The target is an ESAT-6-like protein from Bacillota.

Target sequence: MALAYEMNTDMAFDTDALRQFGSKYGNIATDLRSMSEKLETCLKELKDNGWTTPAGTAFYKMVNTNWRDNIEKYADLLDTLREILQEAASQYDSLVENNIERTQI

Starting binder: DDDDEKFEKIVKIMSNLLKEFMKDGAGDDKKKFRKYFERYEAVLKEQGFDDKLLDLLFELFWNLARILRIIEDVEEDLSDFFDDFFD

Structure prediction before any mutation:
Amino acid sequence: MALAYEMNTDMAFDTDALRQFGSKYGNIATDLRSMSEKLETCLKELKDNGWTTPAGTAFYKMVNTNWRDNIEKYADLLDTLREILQEAASQYDSLVENNIERTQI
Amino acid sequence: DDDDEKFEKIVKIMSNLLKEFMKDGAGDDKKKFRKYFERYEAVLKEQGFDDKLLDLLFELFWNLARILRIIEDVEEDLSDFFDDFFD
């Protein structure tokens, strides 16, 4: 059984764990974007049901722009983290495949 | 002016409510969040929120609380991951 497990490296990187973390954060980014859209729906319902005072308009603008922008930005950071983790996993898979071919000789 | 004061008051209520709920560590418990929200209903009614607007405002605040919990959980996961990685 001459598998990559005898590559003489301390398997400090588990590519399955990297992919699981990346997938988790990508899913969370998707959820945060859906919740940001839910915030807009909630704000519109408040407006449509009579909270149209100047205070209500200011509150709508603060949440719908400032806070949702920050939430979307955080989701973008999580997507970037997913991309980094997936790229790292892909690079280590290539290293493992190369070492398997060498050790099978 | 009077509308500026109403805006600031609602923002303070939301901030205090979210801070109190997040400190409790109650997780994703909408029923418990409702109890925290109920502490402010009388003040919100004084600001002109009828029962329907209160329900809609509750839903908005609840969705903000959920977002904040998700962010806190992500930050804990990342801290745990990097701790394991460096051990």
């Amino acid at each position: 059984m001459a598998l990559a497990y005898e590559m003489n490296t301390d398997m400090a990187f588990d590519t399955d764990a990297l992919r699981q973390f990346g997938s988790k954060y990508g899913n969370i980014a998707t959820d945060l974007r859906s919740m940001s859209e839910k915030l807009e729906t909630c704000l519109k319902e408040l407006k449509d049901n009579g909270w149209t005072t100047p205070a209500g308009t200011a509150f709508y603008k603060m949440v719908n722009t400032n806070w949702r922008d920050n939430i979307e930005k955080y989701a973008d950071l999580l997507d970037t983290l997913r991309e980094i983790l997936q790229e790292a996993a892909s690079q280590y898979d290539s290293l493992v495949e190369n070492n398997i071919e060498r050790t099978q000789i | 002016d009077d509308d500026d004061e109403k805006f600031e008051k609602i923002v303070k209520i939301m901030s205090n409510l979210l801070k109190e709920f997040m400190k409790d560590g109650a997780g994703d418990d909408k029923k418990k969040f409702r109890k925290y929200f109920e502490r402010y209903e009388a003040v919100l009614k004084e600001q002109g929120f009828d029962d329907k607007l209160l329900d809609l405002l509750f839903e908005l605040f609840w969705n903000l609380a959920r977002i904040l919990r998700i962010i806190e959980d992500v930050e804990e996961d990342l801290s745990d991951f990097f701790d394991d990685f460096f051990d």

All structures and binding changes described here are computed predictions, not laboratory measurements.

## Design 1

The binder's loop residue F49 rests on target W51, and its I70, in helix 3, meets target L32 and M35. Is predicted binding preserved, improved, or reduced following F49H+I70V?

Result: Reduced, so the starting design remains the running best. V70 keeps the same partners, but H49 has no stable contact. The smaller, more polar ring may suit tryptophan less well, though either mutation could be responsible.

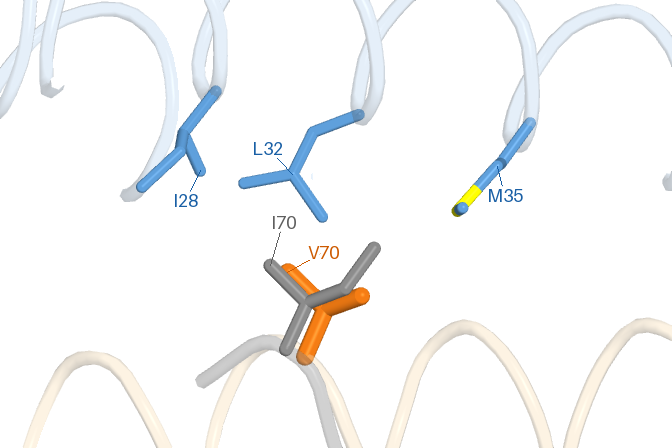
I70V beside target I28, L32 and M35, with the old side chain gray, the new one orange and target residues blue. Here and below, any dashes link polar atoms that lie close in one sampled model; the description keeps to bonds found in a majority of the models.

## Design 2

Binder F49 touches target W51, while F85, late in helix 3, has no steady partner. Does F49L+F85L make this a better binder in the model?

Result: No, a far worse one. L49 still reaches W51 and L85 stays off the interface, but helix 1 loses contacts with target F59 and M62. Aromatic character may matter at either mutated position.

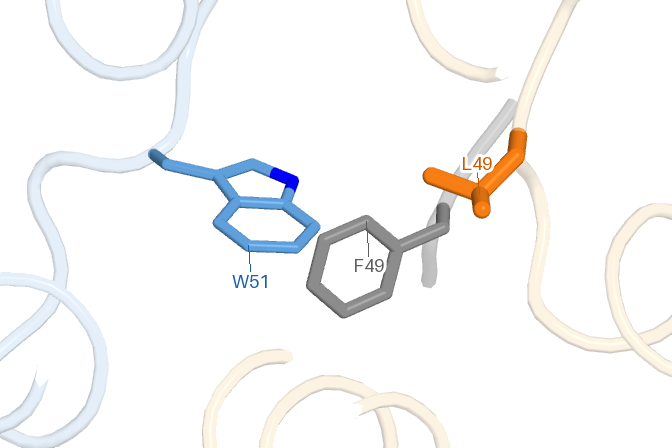
F49L beside target W51.

## Design 3

Binder F61, in helix 3, only grazes target F59. With a budget only for predicted improvements, does F61L qualify?

Result: It doesn't; predicted binding goes down. L61 makes no lasting contact, and binder V11 loses target F59. The larger ring may help support the packing around that residue.

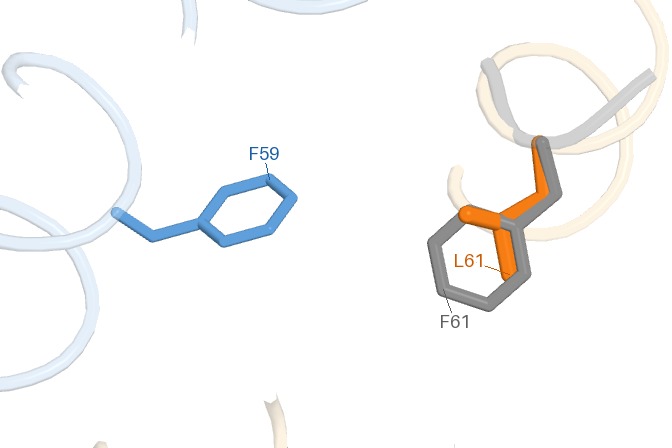
F61L near target F59.

## Design 4

In helix 3, binder K52 hydrogen-bonds to target N49, and L53 lies against target L46 and N49. Evaluate K52R+L53F: is it predicted to be better, worse, or equivalent?

Result: A much worse binder. R52 keeps the hydrogen bond, while F53 trades N49 for target W51. Helix 1 contacts shift too, suggesting that the added bulk disturbs the fit.

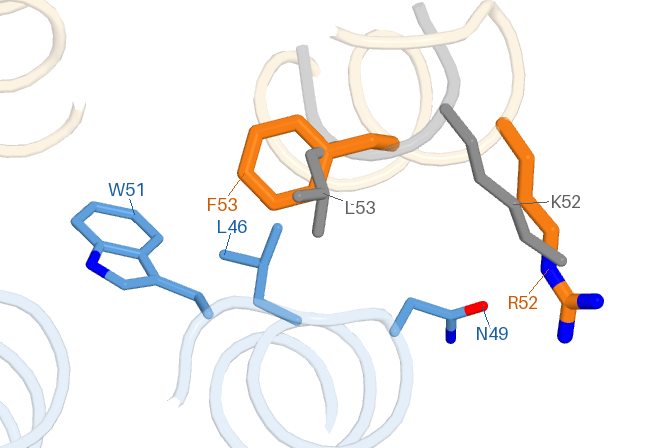
L53F and K52R beside target L46, N49 and W51.

## Design 5

Binder L60, in helix 3, nestles among target L39, C42, L43 and F59. Can L60K be expected to benefit engagement of the target?

Result: No, it is predicted to be severely detrimental. The model finds no reliable bound arrangement, probably because burying a charge among these nonpolar side chains is costly.

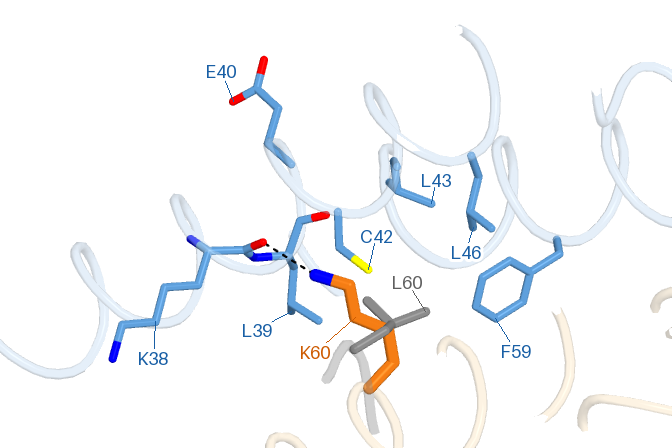
L60K with target L39, C42, L43, F59 and their neighbors.

## Design 6

Binder N63, in helix 3, brushes target M35, K38, L39 and C42, while F85 has no steady contact. How does N63A+F85M change predicted affinity?

Result: It probably lowers it. A63 only skims M35 and L39, M85 gains no partner, and binder K52 loses its hydrogen bond to target N49. Alanine may be too short here, but its effect is not isolated.

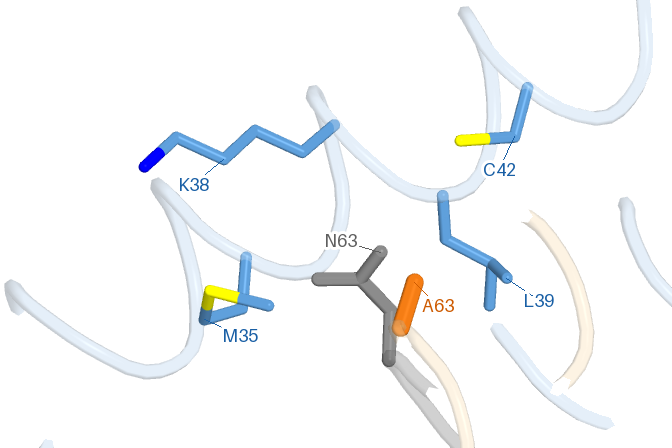
N63A near target M35, K38, L39 and C42.

## Design 7

In helix 3, binder L60 contacts target L39, C42, L43 and F59, and R66 contacts target M35. Is modelled binding preserved, improved, or reduced following L60V+R66Y?

Result: Roughly preserved, and the starting design stays the running best. V60 meets target C42, L43 and L46, while Y66 keeps M35. The site seems to accept a smaller branched hydrophobe, unless the tyrosine is offsetting a loss.

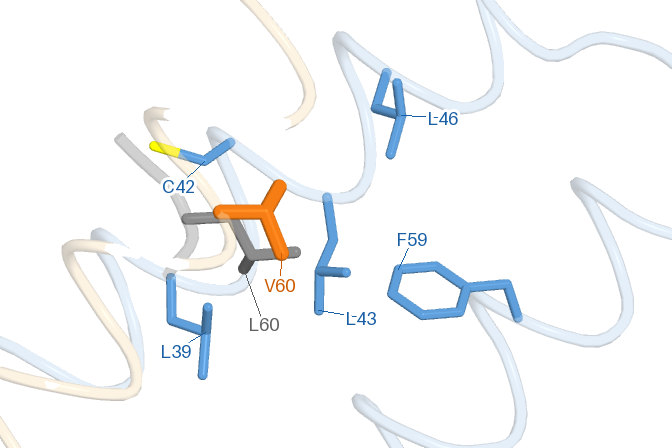
L60V among target L39, C42, L43, L46 and F59.

## Design 8

Binder F7, in helix 1, covers target A55, A58, F59 and M62, and E59, in helix 3, grazes target C42. Does F7V+E59D make a better predicted binder?

Result: No, a far worse one. V7 retains only A55 and F59, while D59 still grazes C42. Valine probably cannot span the patch the ring covered, although aspartate may also weaken helix 3.

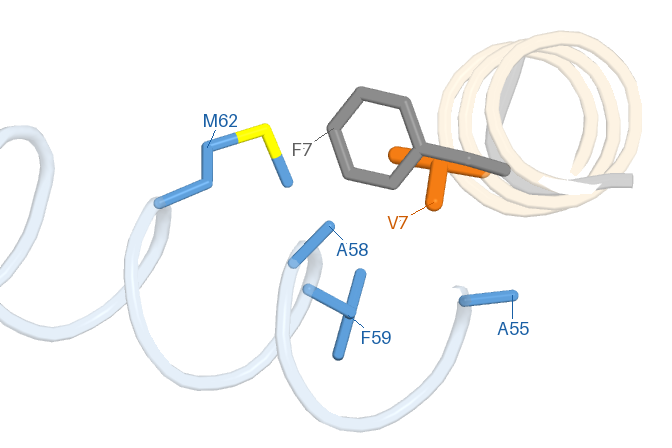
F7V against target A55, A58, F59 and M62.

## Design 9

Binder F49 leans on target W51, and E59 is only just in reach of target C42. If only predicted gains are worth funding, does F49Y+E59Y qualify?

Result: It doesn't; predicted binding drops sharply. No dependable complex emerges, so contacts cannot explain the drop. Every replacement of F49 so far has fared poorly, but always alongside another mutation.

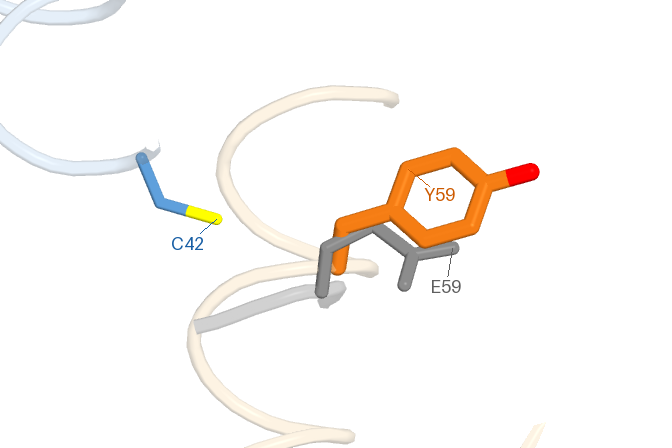
E59Y near target C42.

## Design 10

Binder I67, in helix 3, sits against target M35, L39 and I71. Evaluate I67M: better, worse, or equivalent in the model?

Result: A worse binder. M67 keeps those partners and adds target W67, but binder F7, M14 and K52 each lose an interaction. The longer, flexible chain may unsettle a fit that compact isoleucine maintains.

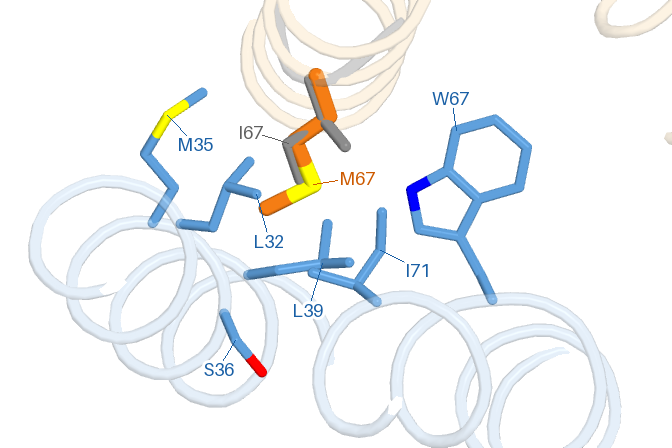
I67M with target M35, L39, W67, I71 and their neighbors.

## Design 11

Binder D3, at the start of helix 1, touches target P54. Can D3E be regarded as beneficial for predicted engagement?

Result: Yes, it is beneficial, and this design becomes the running best. E3 keeps P54 and adds a hydrogen bond to the backbone of target A55. The extra methylene probably lets the carboxylate reach an exposed amide at the start of that target helix.

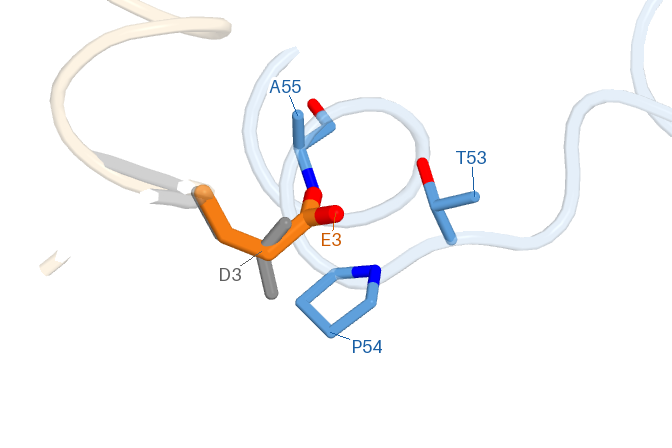
D3E beside target T53, P54 and A55.

## Design 12

In the running best, binder F7 covers target A55, A58, F59 and M62, and N63 touches target K38. How does adding F7Y+N63Q change expected affinity?

Result: It probably raises it, and both mutations join D3E in the running best. Y7 and Q63 keep the same partners, while binder L18 and L68 gain target W67 and M14 gains target M62; binder V11 and L60 each give up a contact. The helices may settle more favorably, but neither mutation can take the credit alone.

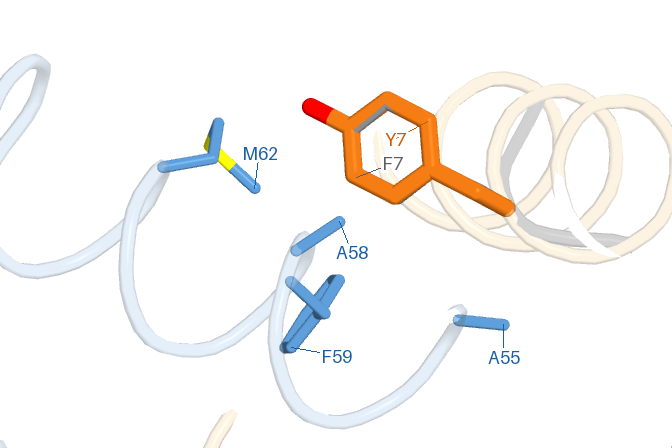
F7Y against target A55, A58, F59 and M62.

## Design 13

Binder D77, in helix 3, forms a salt bridge with target K24. Is predicted binding preserved, improved, or reduced following D77E?

Result: Essentially preserved, so D77E is not kept. E77 holds the salt bridge, touches target F21 and hydrogen-bonds to target Y25. Either acid appears to serve, and the added contacts bring no clear gain.

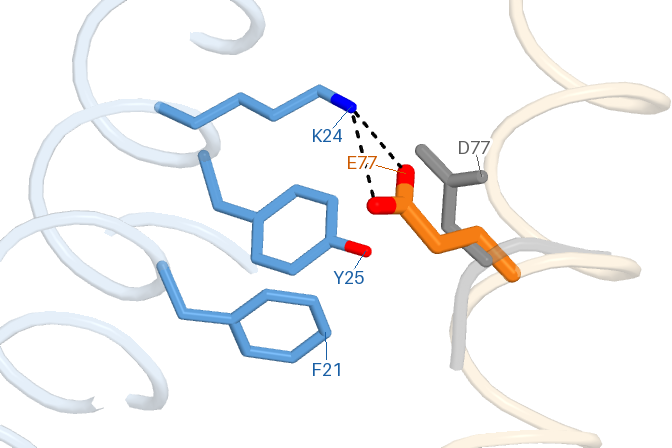
D77E beside target F21, K24 and Y25.

## Design 14

Binder L18, in helix 1, and L64, in helix 3, both press on target W67, with L64 also reaching target L39. Does L18N+L64V make a better binder in the model?

Result: No, a worse one. N18 has no stable contact, and V64 keeps only W67. A polar residue and a shorter one likely leave this hydrophobic surface less well covered.

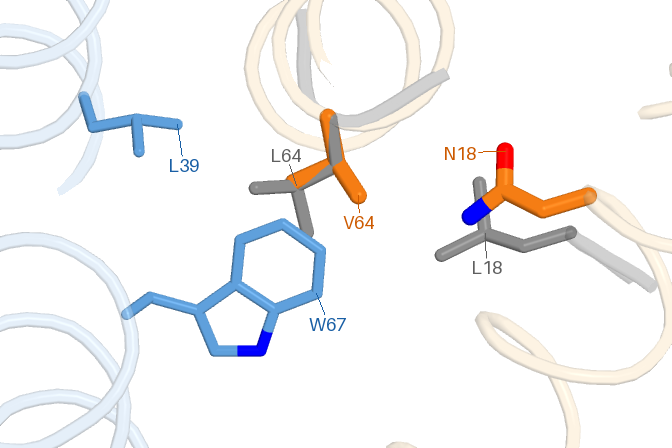
L64V and L18N near target L39 and W67.

## Design 15

Binder L53 contacts target L46, N49 and W51, and L60 contacts target C42, L43 and F59. On a budget reserved for predicted improvements, does L53R+L60A qualify?

Result: It doesn't; predicted binding falls steeply. R53 shifts to target G50, hydrogen-bonding to its backbone, and A60 hardly reaches the target. That polar bond probably cannot repay the lost leucine packing.

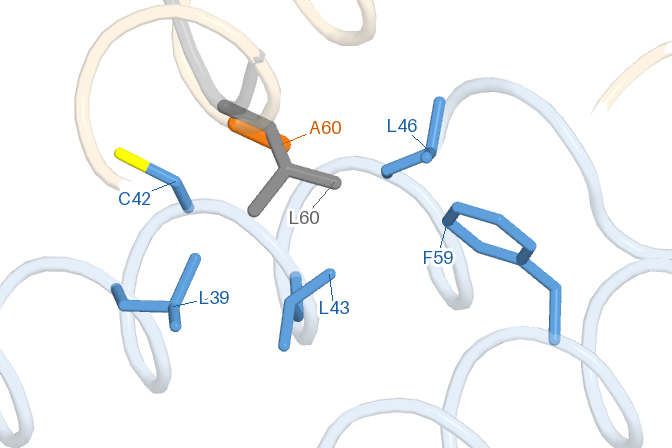
L60A among target L39, C42, L43, L46 and F59.

## Design 16

Binder E75, in helix 3, lightly touches target Y74. Evaluate E75D: is the prediction better, worse, or equivalent?

Result: A far worse binder. D75 gains a hydrogen bond to Y74, while distant binder L53 loses target L46 and N49. Local contacts don't explain the drop; aspartate's weaker preference for helices may contribute.

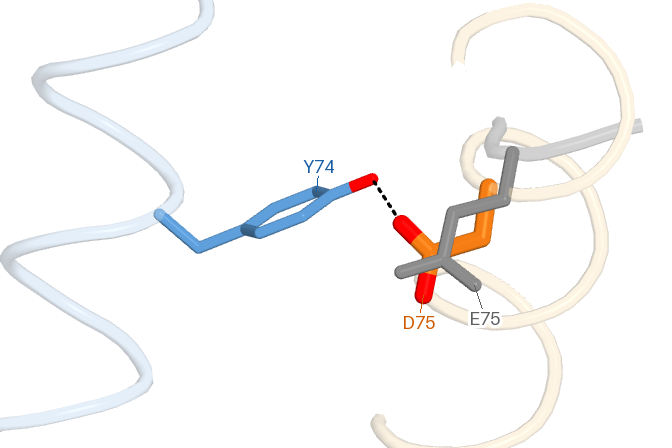
E75D beside target Y74.

## Design 17

In helix 3, binder L56 lies along target E45, L46 and N49, and Q63 touches target K38. Can L56A+Q63E be expected to benefit engagement?

Result: No, it is predicted to be inconsequential, and neither mutation is kept. A56 loses N49, while E63 meets target M35, K38 and L39 without forming a salt bridge. Both may be tolerated, or their effects may cancel.

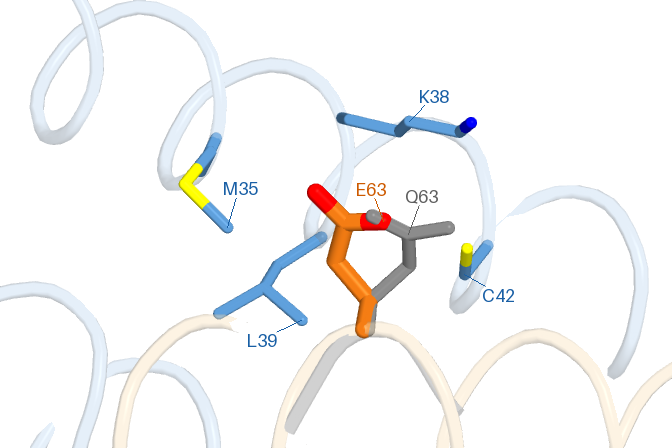
Q63E beside target M35, K38, L39 and C42.

## What the target wants

The overall best is design 12, carrying D3E+F7Y+N63Q. It has a confidently modelled interface and is predicted to bind far better than the starting design.

Final binder: DDEDEKYEKIVKIMSNLLKEFMKDGAGDDKKKFRKYFERYEAVLKEQGFDDKLLDLLFELFWQLARILRIIEDVEEDLSDFFDDFFD

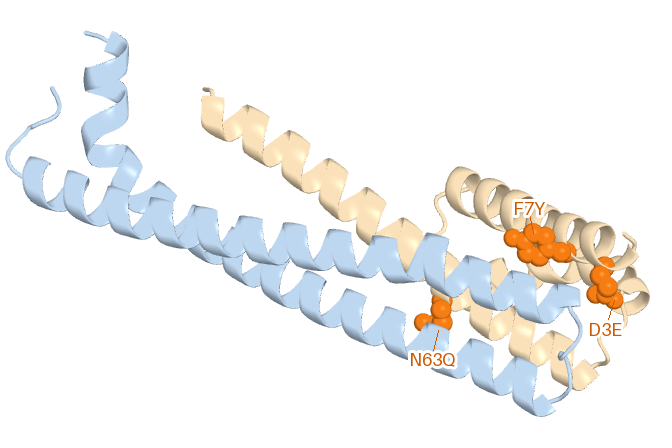
The final complex, with the target pale blue, the binder pale orange and the mutated side chains as orange spheres.

The predictions favor a long hydrophobic face built from binder helices 1 and 3. Helix 1 does best with an aromatic ring at position 7 over target A55, A58, F59 and M62, and with glutamate at 3 to reach the target's A55 backbone. In helix 3, position 60 suits leucine, or perhaps valine, against target C42 and L43, and 67 prefers isoleucine to methionine. Binder F61 is worth keeping, as apparently are F49 and L53 by target W51, and L18 and L64 on target W67, though those were only changed in paired mutations.

Around this core, the models accept glutamine or glutamate at binder position 63 near target K38, and either acid at 77 opposite target K24. They disfavor a buried charge at 60, aspartate at 75, and designs that shrink position 7 to valine or 60 to alanine. Added contacts alone do not ensure better predicted binding, particularly when packing elsewhere is lost.